# Editing a minibinder against a copper ABC transporter substrate-binding protein

The binder covers a patch of strands and loops on the copper ABC transporter substrate-binding protein of Rouxiella aceris. One loop presents a tryptophan beside two strand methionines, another turns through glycine and proline, and a lysine and an arginine supply positive charge.

Target sequence: MRRLIQVALIACSLTTIFSVQAAEQAASSAAQQQLVQAQGVVKEIDYQNSKVSIAHQAIPAISWPAMTMRFTFASASQLSAIKVGDQVNFSFVQQGPLAVLKNIAVKN

Starting binder, 89 residues: SKRRILAFIARIKRFIREMESTGLEGNPVYRRFYRIMRLLLEAAEARLAAAEEEDDDDGGGPYSVDDLENAFENQRKAFLAFLERARRQ

Co-folded model of the target and the binder:
């Protein structure tokens, strides 16, 4: 008797918690996953393939450790003030399978 | 070319099988990586279908093969780093 009641309470709790967490994660994802803020050092710019390699610091919000990533940029004009070796503040979005650069500026 | 796309699809599928072998599907970070890998596979398969049809219309989706290969390498590196950290804890 107690084990069946305990299982029912746990299932009810898990269902309630699961539904609330799913709704909060969905709303949070919709509200903030458009833009990820990060910092790093520019390691390479590939203008021909529209890629910039940045050795970025850890990004806890998306569980990325410090590592070097190649971000896609839409226009070379976004990088007009940027050169290899610069310390930068930048932002990107996960657009489908791609990490797409949105803003980048030299860090003072 | 079709051969490049086929090889790329095989690489994605092999990596997905490796991800599935980790037993981490209950972890929300794992699920985010897995979802992106499935998107990559879907996009690569759309490219293959377009190449087989020799379709002049839309060319198999919005992403080039170069874009998809770059995205795959980014996600592979990030997942392996995540996996290393998860196994330490």
């Amino acid at each position: 008797m107690r084990r069946l009641i305990q299982v029912a309470l746990i299932a009810c709790s898990l269902t309630t918690i699961f539904s609330v967490q799913a709704a909060e994660q969905a709303a949070s994802s919709a509200a903030q996953q458009q833009l990820v803020q990060a910092q790093g050092v520019v390691k390479e710019i590939d203008y021909q393939n529209s890629k910039v390699s940045i050795a970025h610091q850890a990004i806890p919000a998306i569980s990325w450790p410090a590592m070097t990533m190649r971000f896609t940029f839409a226009s070379a004009s976004q990088l007009s003030a940027i050169k290899v070796g610069d310390q930068v503040n930048f932002s990107f979005v996960q657009q489908g399978p791609l990490a797409v650069l949105k803003n980048i500026a030299v860090k003072n | 070319s079709k051969r490049r796309i086929l090889a790329f699809i095989a690489r994605i599928k092999r990596f997905i099988r490796e991800m599935e072998s980790t037993g981490l599907e209950g972890n929300p970070v794992y699920r985010r990586f897995y979802r992106i890998m499935r998107l990559l596979l879907e996009a690569a398969e759309a490219r293959l279908a377009a190449a087989e049809e020799e379709d002049d219309d839309d060319g198999g989706g919005p992403y080039s093969v170069d874009d998809l290969e770059n995205a795959f390498e980014n996600q592979r590196k990030a997942f392996l780093a995540f996996l290393e950290r998860a196994r330490r804890q």

The binder's helix 2 runs from target Ile62 and Ser63 to target Gly96 and Pro97. Helix 3 stretches from target Lys51 and Arg70 to target Trp64 and Pro65. Below, residues belong to the binder unless marked as the target's.

All structures and outcomes here come from comparing computer predictions, and none is measured. Each trial edits the reference, the best design so far, which is initially the starting binder.

Trial 1. With Arg32→Tyr, Leu40→Asp and Asn74→Val, computed binding goes down sharply. In the reference, Arg32 and Asn74 hydrogen-bond to the backbone of target Ile62 and Arg70, respectively, and Leu40 rests on target Pro97. The variant cannot be placed reliably, but removing both bonding groups and putting a charge against a nonpolar ring are plausible costs.

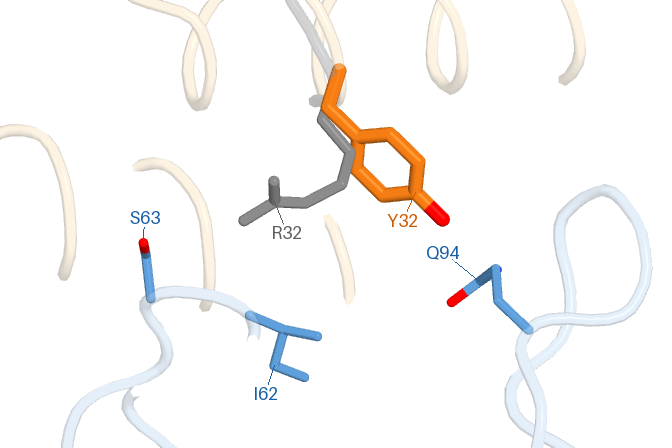
Arg32→Tyr is overlaid on the reference pose near target Ile62, Ser63 and Gln94, with the old side chain gray, the new one orange and target residues blue. Throughout, dashed lines are the polar contacts of just the one model drawn; the discussion ignores those that don't recur across predictions.

Trial 2. Ile36→Pro, Leu39→Val and Ala81→Val make the modelled interaction weaker. Positions 36 and 39 let go of target Gln94 and Gly96, while Val81 still meets target Pro65. The binder shifts, Val29 leaves target Ser63, and Arg32 trades its hold on target Ile62 for a hydrogen bond to that serine. Proline may distort helix 2.

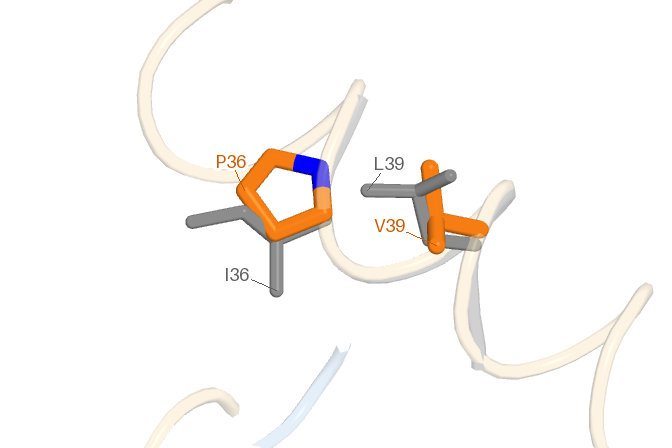
Leu39→Val and Ile36→Pro, with the old binder overlaid on the new pose.

Trial 3. The modelled interface deteriorates with Phe33→Met and Asp67→Glu. Phe33 only grazes target Trp64, whereas Asp67 forms a salt bridge with target Lys51 and touches target Leu98. Glutamate keeps the charge, so its extra length or the lost aromatic ring may matter, though the new pose is too uncertain to tell.

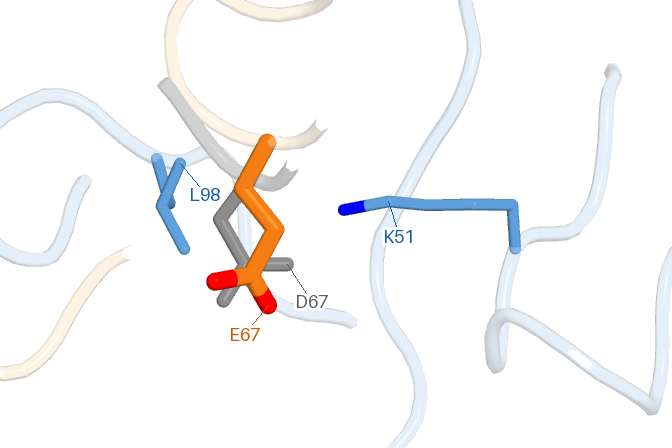
Asp67→Glu beside target Lys51 and Leu98.

Trial 4. Arg32→Lys and Phe33→Trp, neighbours on helix 2, leave the modelled interaction much weaker. No dependable pose emerges. Lysine may fail to reproduce arginine's bond to the backbone of target Ile62, and the larger ring may crowd target Trp64.

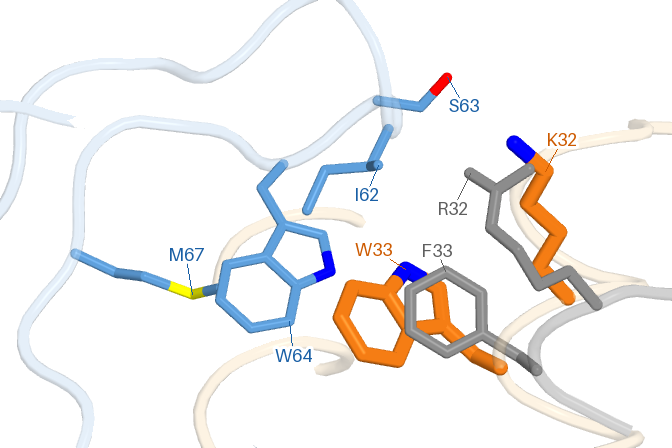
Arg32→Lys and Phe33→Trp near target Ile62, Ser63, Trp64 and Met67.

Trial 5. After Val29→Ile, Gln75→Leu and Arg88→Ala, computed binding goes down. Ile29 keeps valine's contact with target Ser63, Leu75 loses glutamine's faint touch on target Trp64 and Gln94, and position 88 stays out of contact. Phe33 even settles against target Trp64, so the contacts do not readily explain the decline.

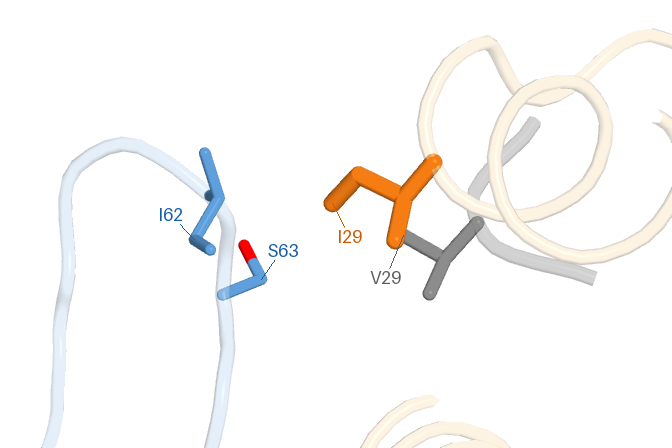
Val29→Ile beside target Ile62 and Ser63.

Trial 6. Helix 3 receives Asp67→Trp, Asn70→Asp and Ala81→Val, and the modelled interface deteriorates badly. The variant's placement is uncertain, but tryptophan cannot keep the salt bridge to target Lys51. Aspartate also lacks the amide donor with which Asn70 probably bonds to the backbone of target Arg70.

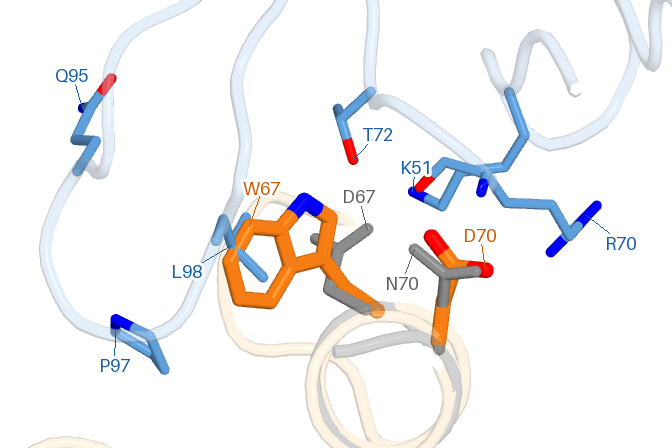
Asp67→Trp and Asn70→Asp, overlaid on the reference pose near target Lys51, Arg70 and Leu98.

Trial 7. Leu39→Phe, Asn70→Tyr and Arg85→His send computed binding far down. The original residues lie against target Gly96, hydrogen-bond to target Arg70 and skim target Ser63 and Pro65, respectively. Rigid rings may fit these places poorly, although there is no trustworthy pose to confirm it.

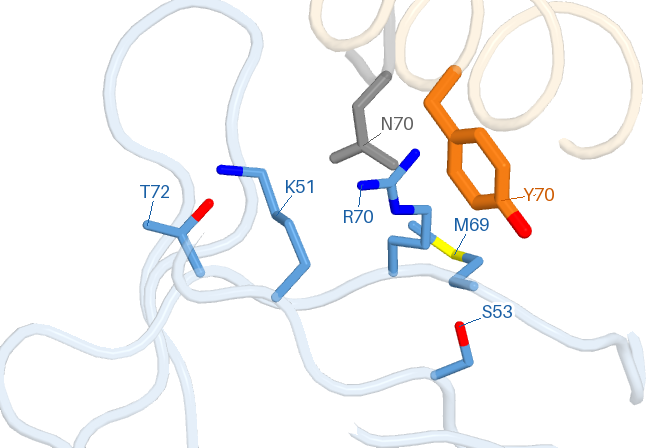
Asn70→Tyr near target Lys51, Met69 and Arg70.

Trial 8. The modelled interaction gets much weaker with Arg32→Tyr and Ala71→Leu. Ala71 sits against target Leu98, where leucine may find too little room, and tyrosine may forfeit the bond to target Ile62. With the pose unresolved, neither edit can be singled out.

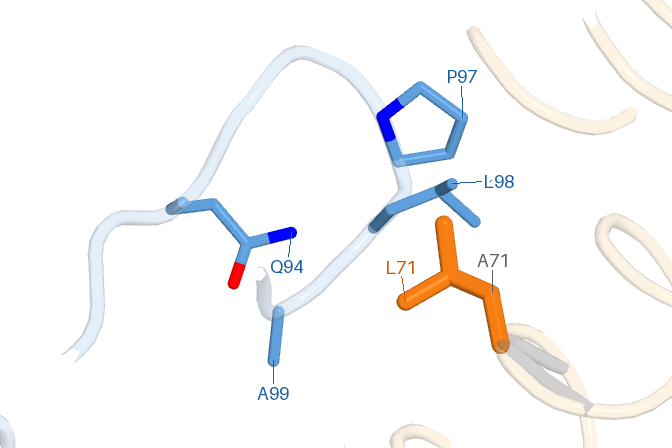
Ala71→Leu, overlaid on the reference pose near target Gln94, Pro97 and Leu98.

Trial 9. Phe33→Lys, Leu40→Ala and Asn74→Ser bring a large drop in computed binding. The binder finds no convincing position. Shorter side chains at 40 and 74 may fall short of target Pro97 and Met69, while lysine introduces charge near the hydrophobic target Trp64.

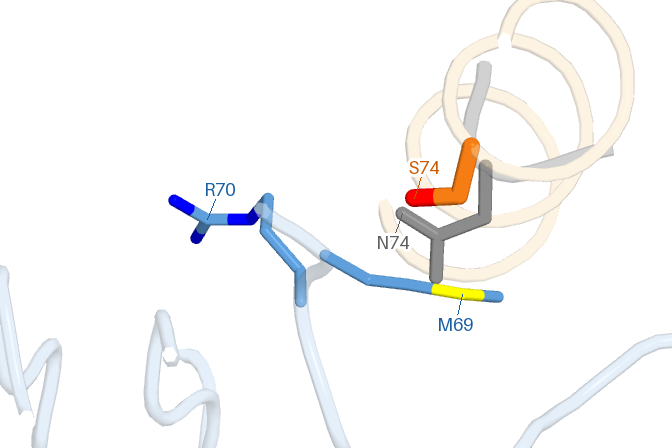
Asn74→Ser beside target Met69 and Arg70.

Trial 10. With Tyr63→Leu and Arg85→Trp, the modelled interface deteriorates severely. Tyr63 reaches from the loop before helix 3 to cover target Pro97 and Leu98. Aromatic rings pack well against proline, so leucine may be a poor substitute, and tryptophan may be awkward near target Ser63. The new geometry remains uncertain.

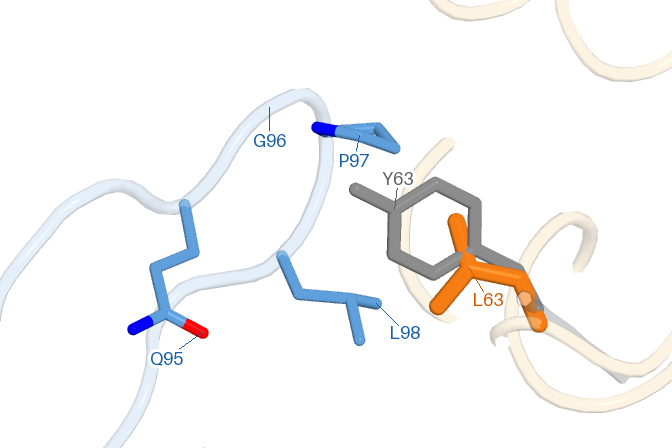
Tyr63→Leu near target Gly96, Pro97 and Leu98.

Trial 11. Asn70→Leu and Asn74→Glu weaken the modelled interaction. Both asparagines hydrogen-bond to the backbone of target Arg70, and neither replacement side chain normally donates such a bond. That is a possible cause, but no reliable pose supports it.

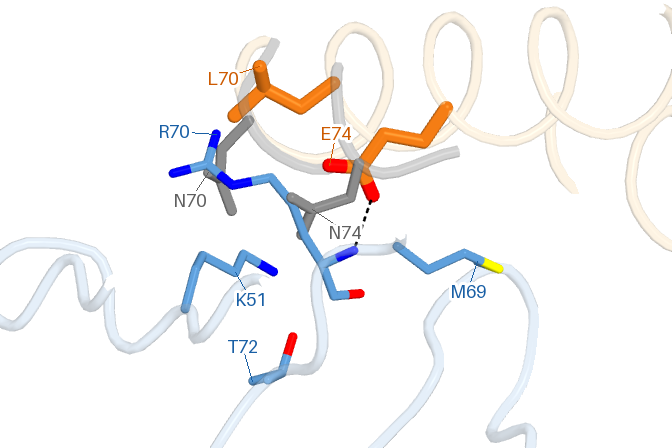
Asn70→Leu and Asn74→Glu near target Lys51, Met69 and Arg70.

Trial 12. With Val29→Ile, Leu40→Ile and Asp55→Gly, computed binding goes up, and this variant becomes the reference. The isoleucines retain the contacts with target Ser63 and Pro97, loop position 55 stays off the target, and Arg32 loses its backbone bond to target Ile62. These contacts offer no clear explanation, though subtler packing or a more flexible loop might contribute.

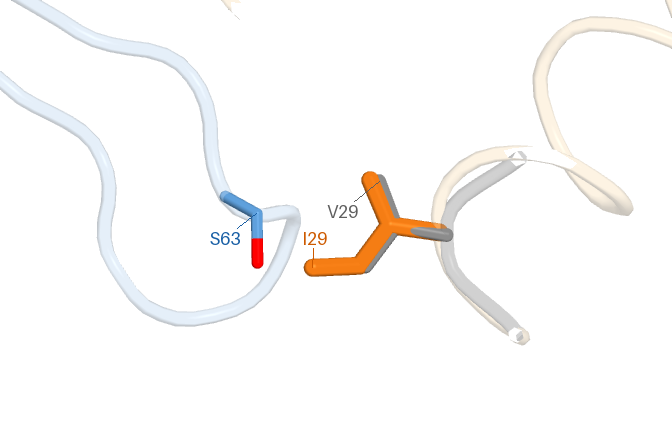
Val29→Ile beside target Ser63.

Trial 13. Phe8→Leu, Asp57→Glu and Arg88→Ala leave computed binding about level, so the reference stands. These positions, in helix 1, a loop and helix 3, have no lasting contact with the target before or after.

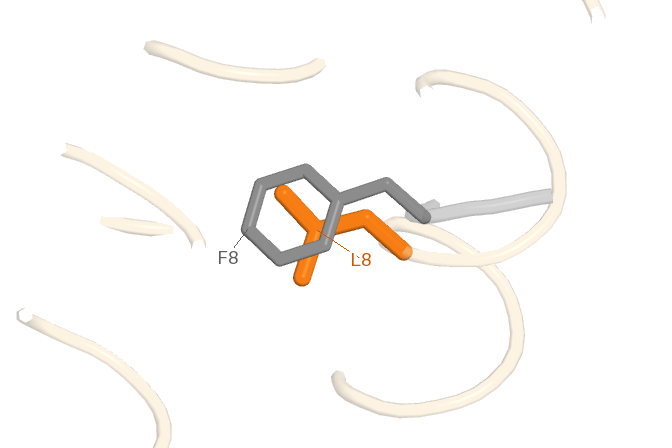
Phe8→Leu in the binder.

Trial 14. Leu39→Ala, Val65→Leu and Gln75→Met make the modelled interaction much stronger, and all three are carried forward. Ala39 meets target Pro97 as well as Gly96, while Leu65 makes no steady contact. Where glutamine only brushed the surface, Met75 nestles against target Trp64 and Met69. Phe33 and Phe82 now reach target Ser63 as Ile29 leaves it, and Asn70 loses its contact with target Lys51 and its backbone bond to target Arg70. Flexible methionine may fit where the branched leucine of trial 5 does not, and alanine may let helix 2 approach more closely, but their shares cannot be separated.

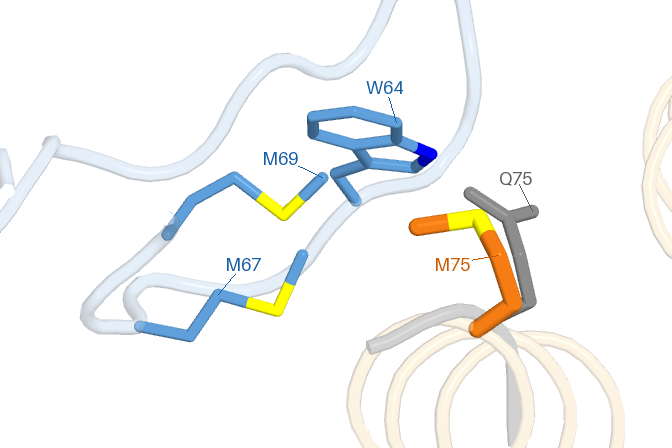
Gln75→Met near target Trp64, Met67 and Met69, with the old binder overlaid on the new pose.

Trial 15. The modelled interface improves with Ala7→Arg and Asn70→Glu, and both join the reference. Position 7 does not engage the target. Asn70 by now hardly reaches target Arg70, whereas glutamate lies against it. A longer, negative side chain plausibly suits that positive partner, although no salt bridge is seen.

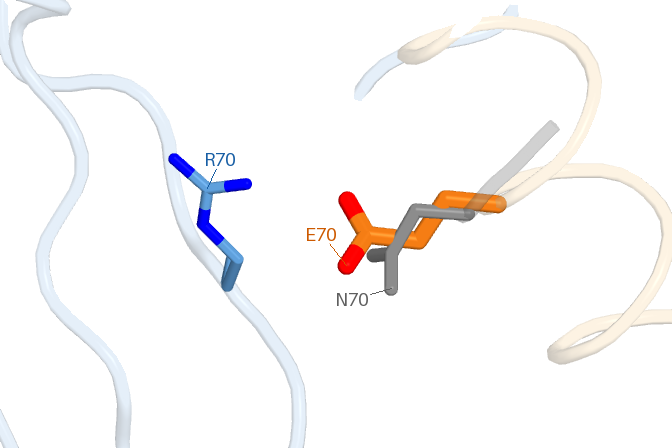
Asn70→Glu beside target Arg70.

Trial 16. Computed binding holds steady after Ser64→Pro and Ala71→Ser, and neither is kept. Loop position 64 stays clear of the target. Ser71 turns a glancing contact into a hydrogen bond to the backbone of target Pro97, but Ala78 loses target Trp64, perhaps offsetting it.

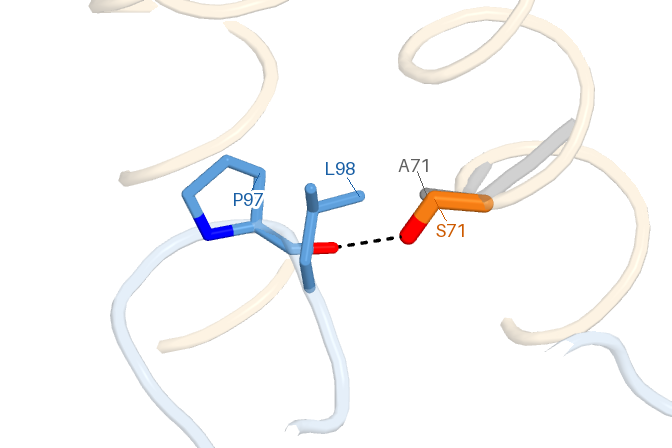
Ala71→Ser beside target Pro97 and Leu98.

Trial 17. Ala71→Ser, Arg85→Lys and Ala86→Val leave the modelled interaction about as strong as before, and the reference stays. Ser71 again bonds to target Pro97, and position 86 makes no contact. In the reference, Arg85 now hydrogen-bonds to both backbone and side chain of target Ser63. Lysine loses these bonds, so gain and loss may cancel.

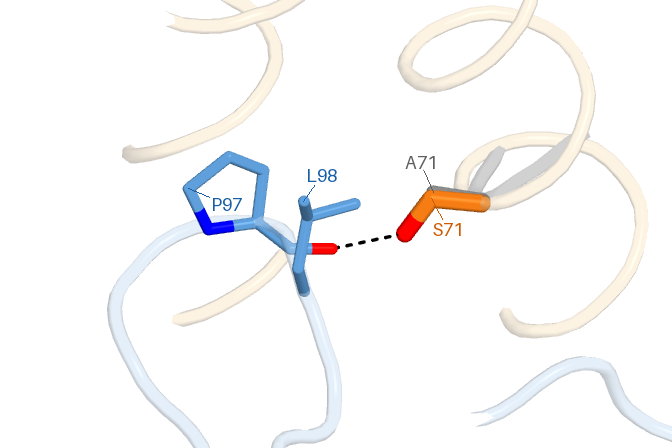
Ala71→Ser with target Pro97 and Leu98.

Trial 18. Ile12→Thr and Glu20→Arg make no appreciable difference to computed binding and are dropped. Both lie in helix 1 and stay off the target, which probably explains why even a charge reversal is tolerated.

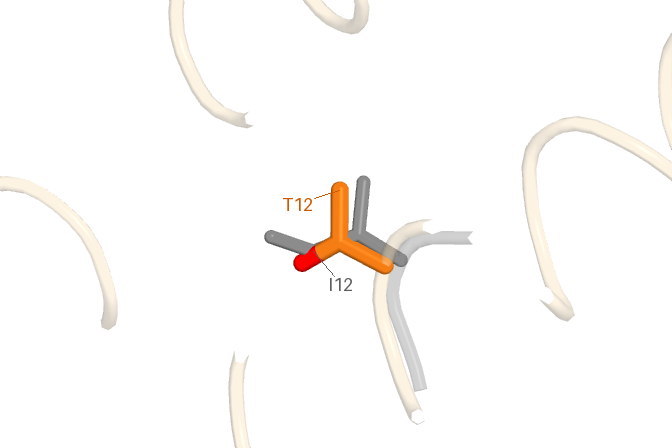
Ile12→Thr in the binder.

Trial 19. With Ala10→Arg, Ala44→Val and Arg88→Ala, the modelled interface neither improves nor deteriorates, and the reference is retained. None of these positions engages the target. Ala78 again loses target Trp64, suggesting that this contact alone counts for little.

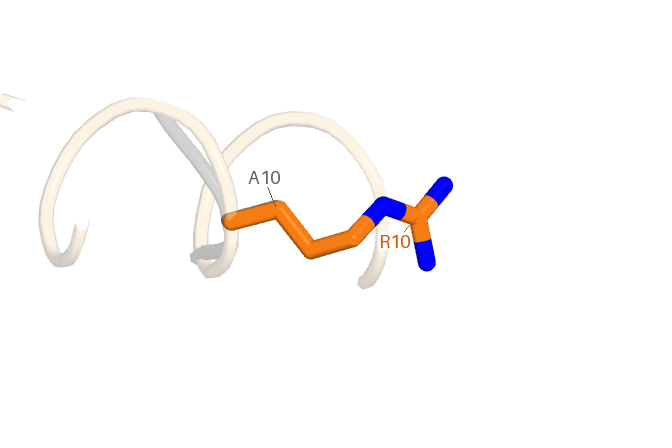
Ala10→Arg in the binder.

The best design is the one from trial 15, with predicted binding far stronger than at the start. It carries Ala7→Arg, Val29→Ile, Leu39→Ala, Leu40→Ile, Asp55→Gly, Val65→Leu, Asn70→Glu and Gln75→Met.

Final sequence: SKRRILRFIARIKRFIREMESTGLEGNPIYRRFYRIMRAILEAAEARLAAAEEEGDDDGGGPYSLDDLEEAFENMRKAFLAFLERARRQ

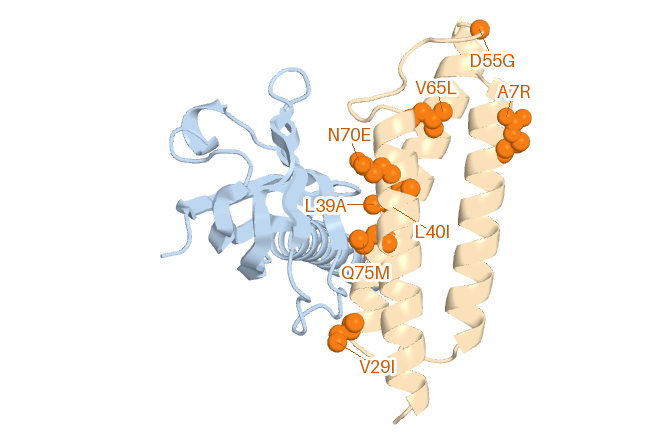
The whole final complex, with the target pale blue, the binder pale orange and side chains that differ from the start as orange spheres.

The predictions favor nonpolar cover over two target loops. Around target Ser63, Trp64 and Pro65, this comes from Ile29, aromatic Phe33 and Phe82, flexible Met75, and small Ala78 and Ala81. From target Gln94 to Leu98, it comes from Ile36, small Ala39, Ile40, Leu68 and the ring of Tyr63. Charged residues complete the interface, with acidic Asp67 and Glu70 facing target Lys51 and Arg70, and arginines at 32 and 85 meeting target Ile62 and Ser63.

Because the edits come in groups, the warnings are tentative. The predictions disfavor variants that put proline in helix 2, charge at 33 or 40, or bulky side chains at 39, 67, 70 or 71, and those that replace Arg32, Phe33 or Tyr63. Variants replacing Asn74 also fare poorly in the starting binder, although it is not among the final contacts. Edits confined to positions off the interface leave computed binding essentially unchanged.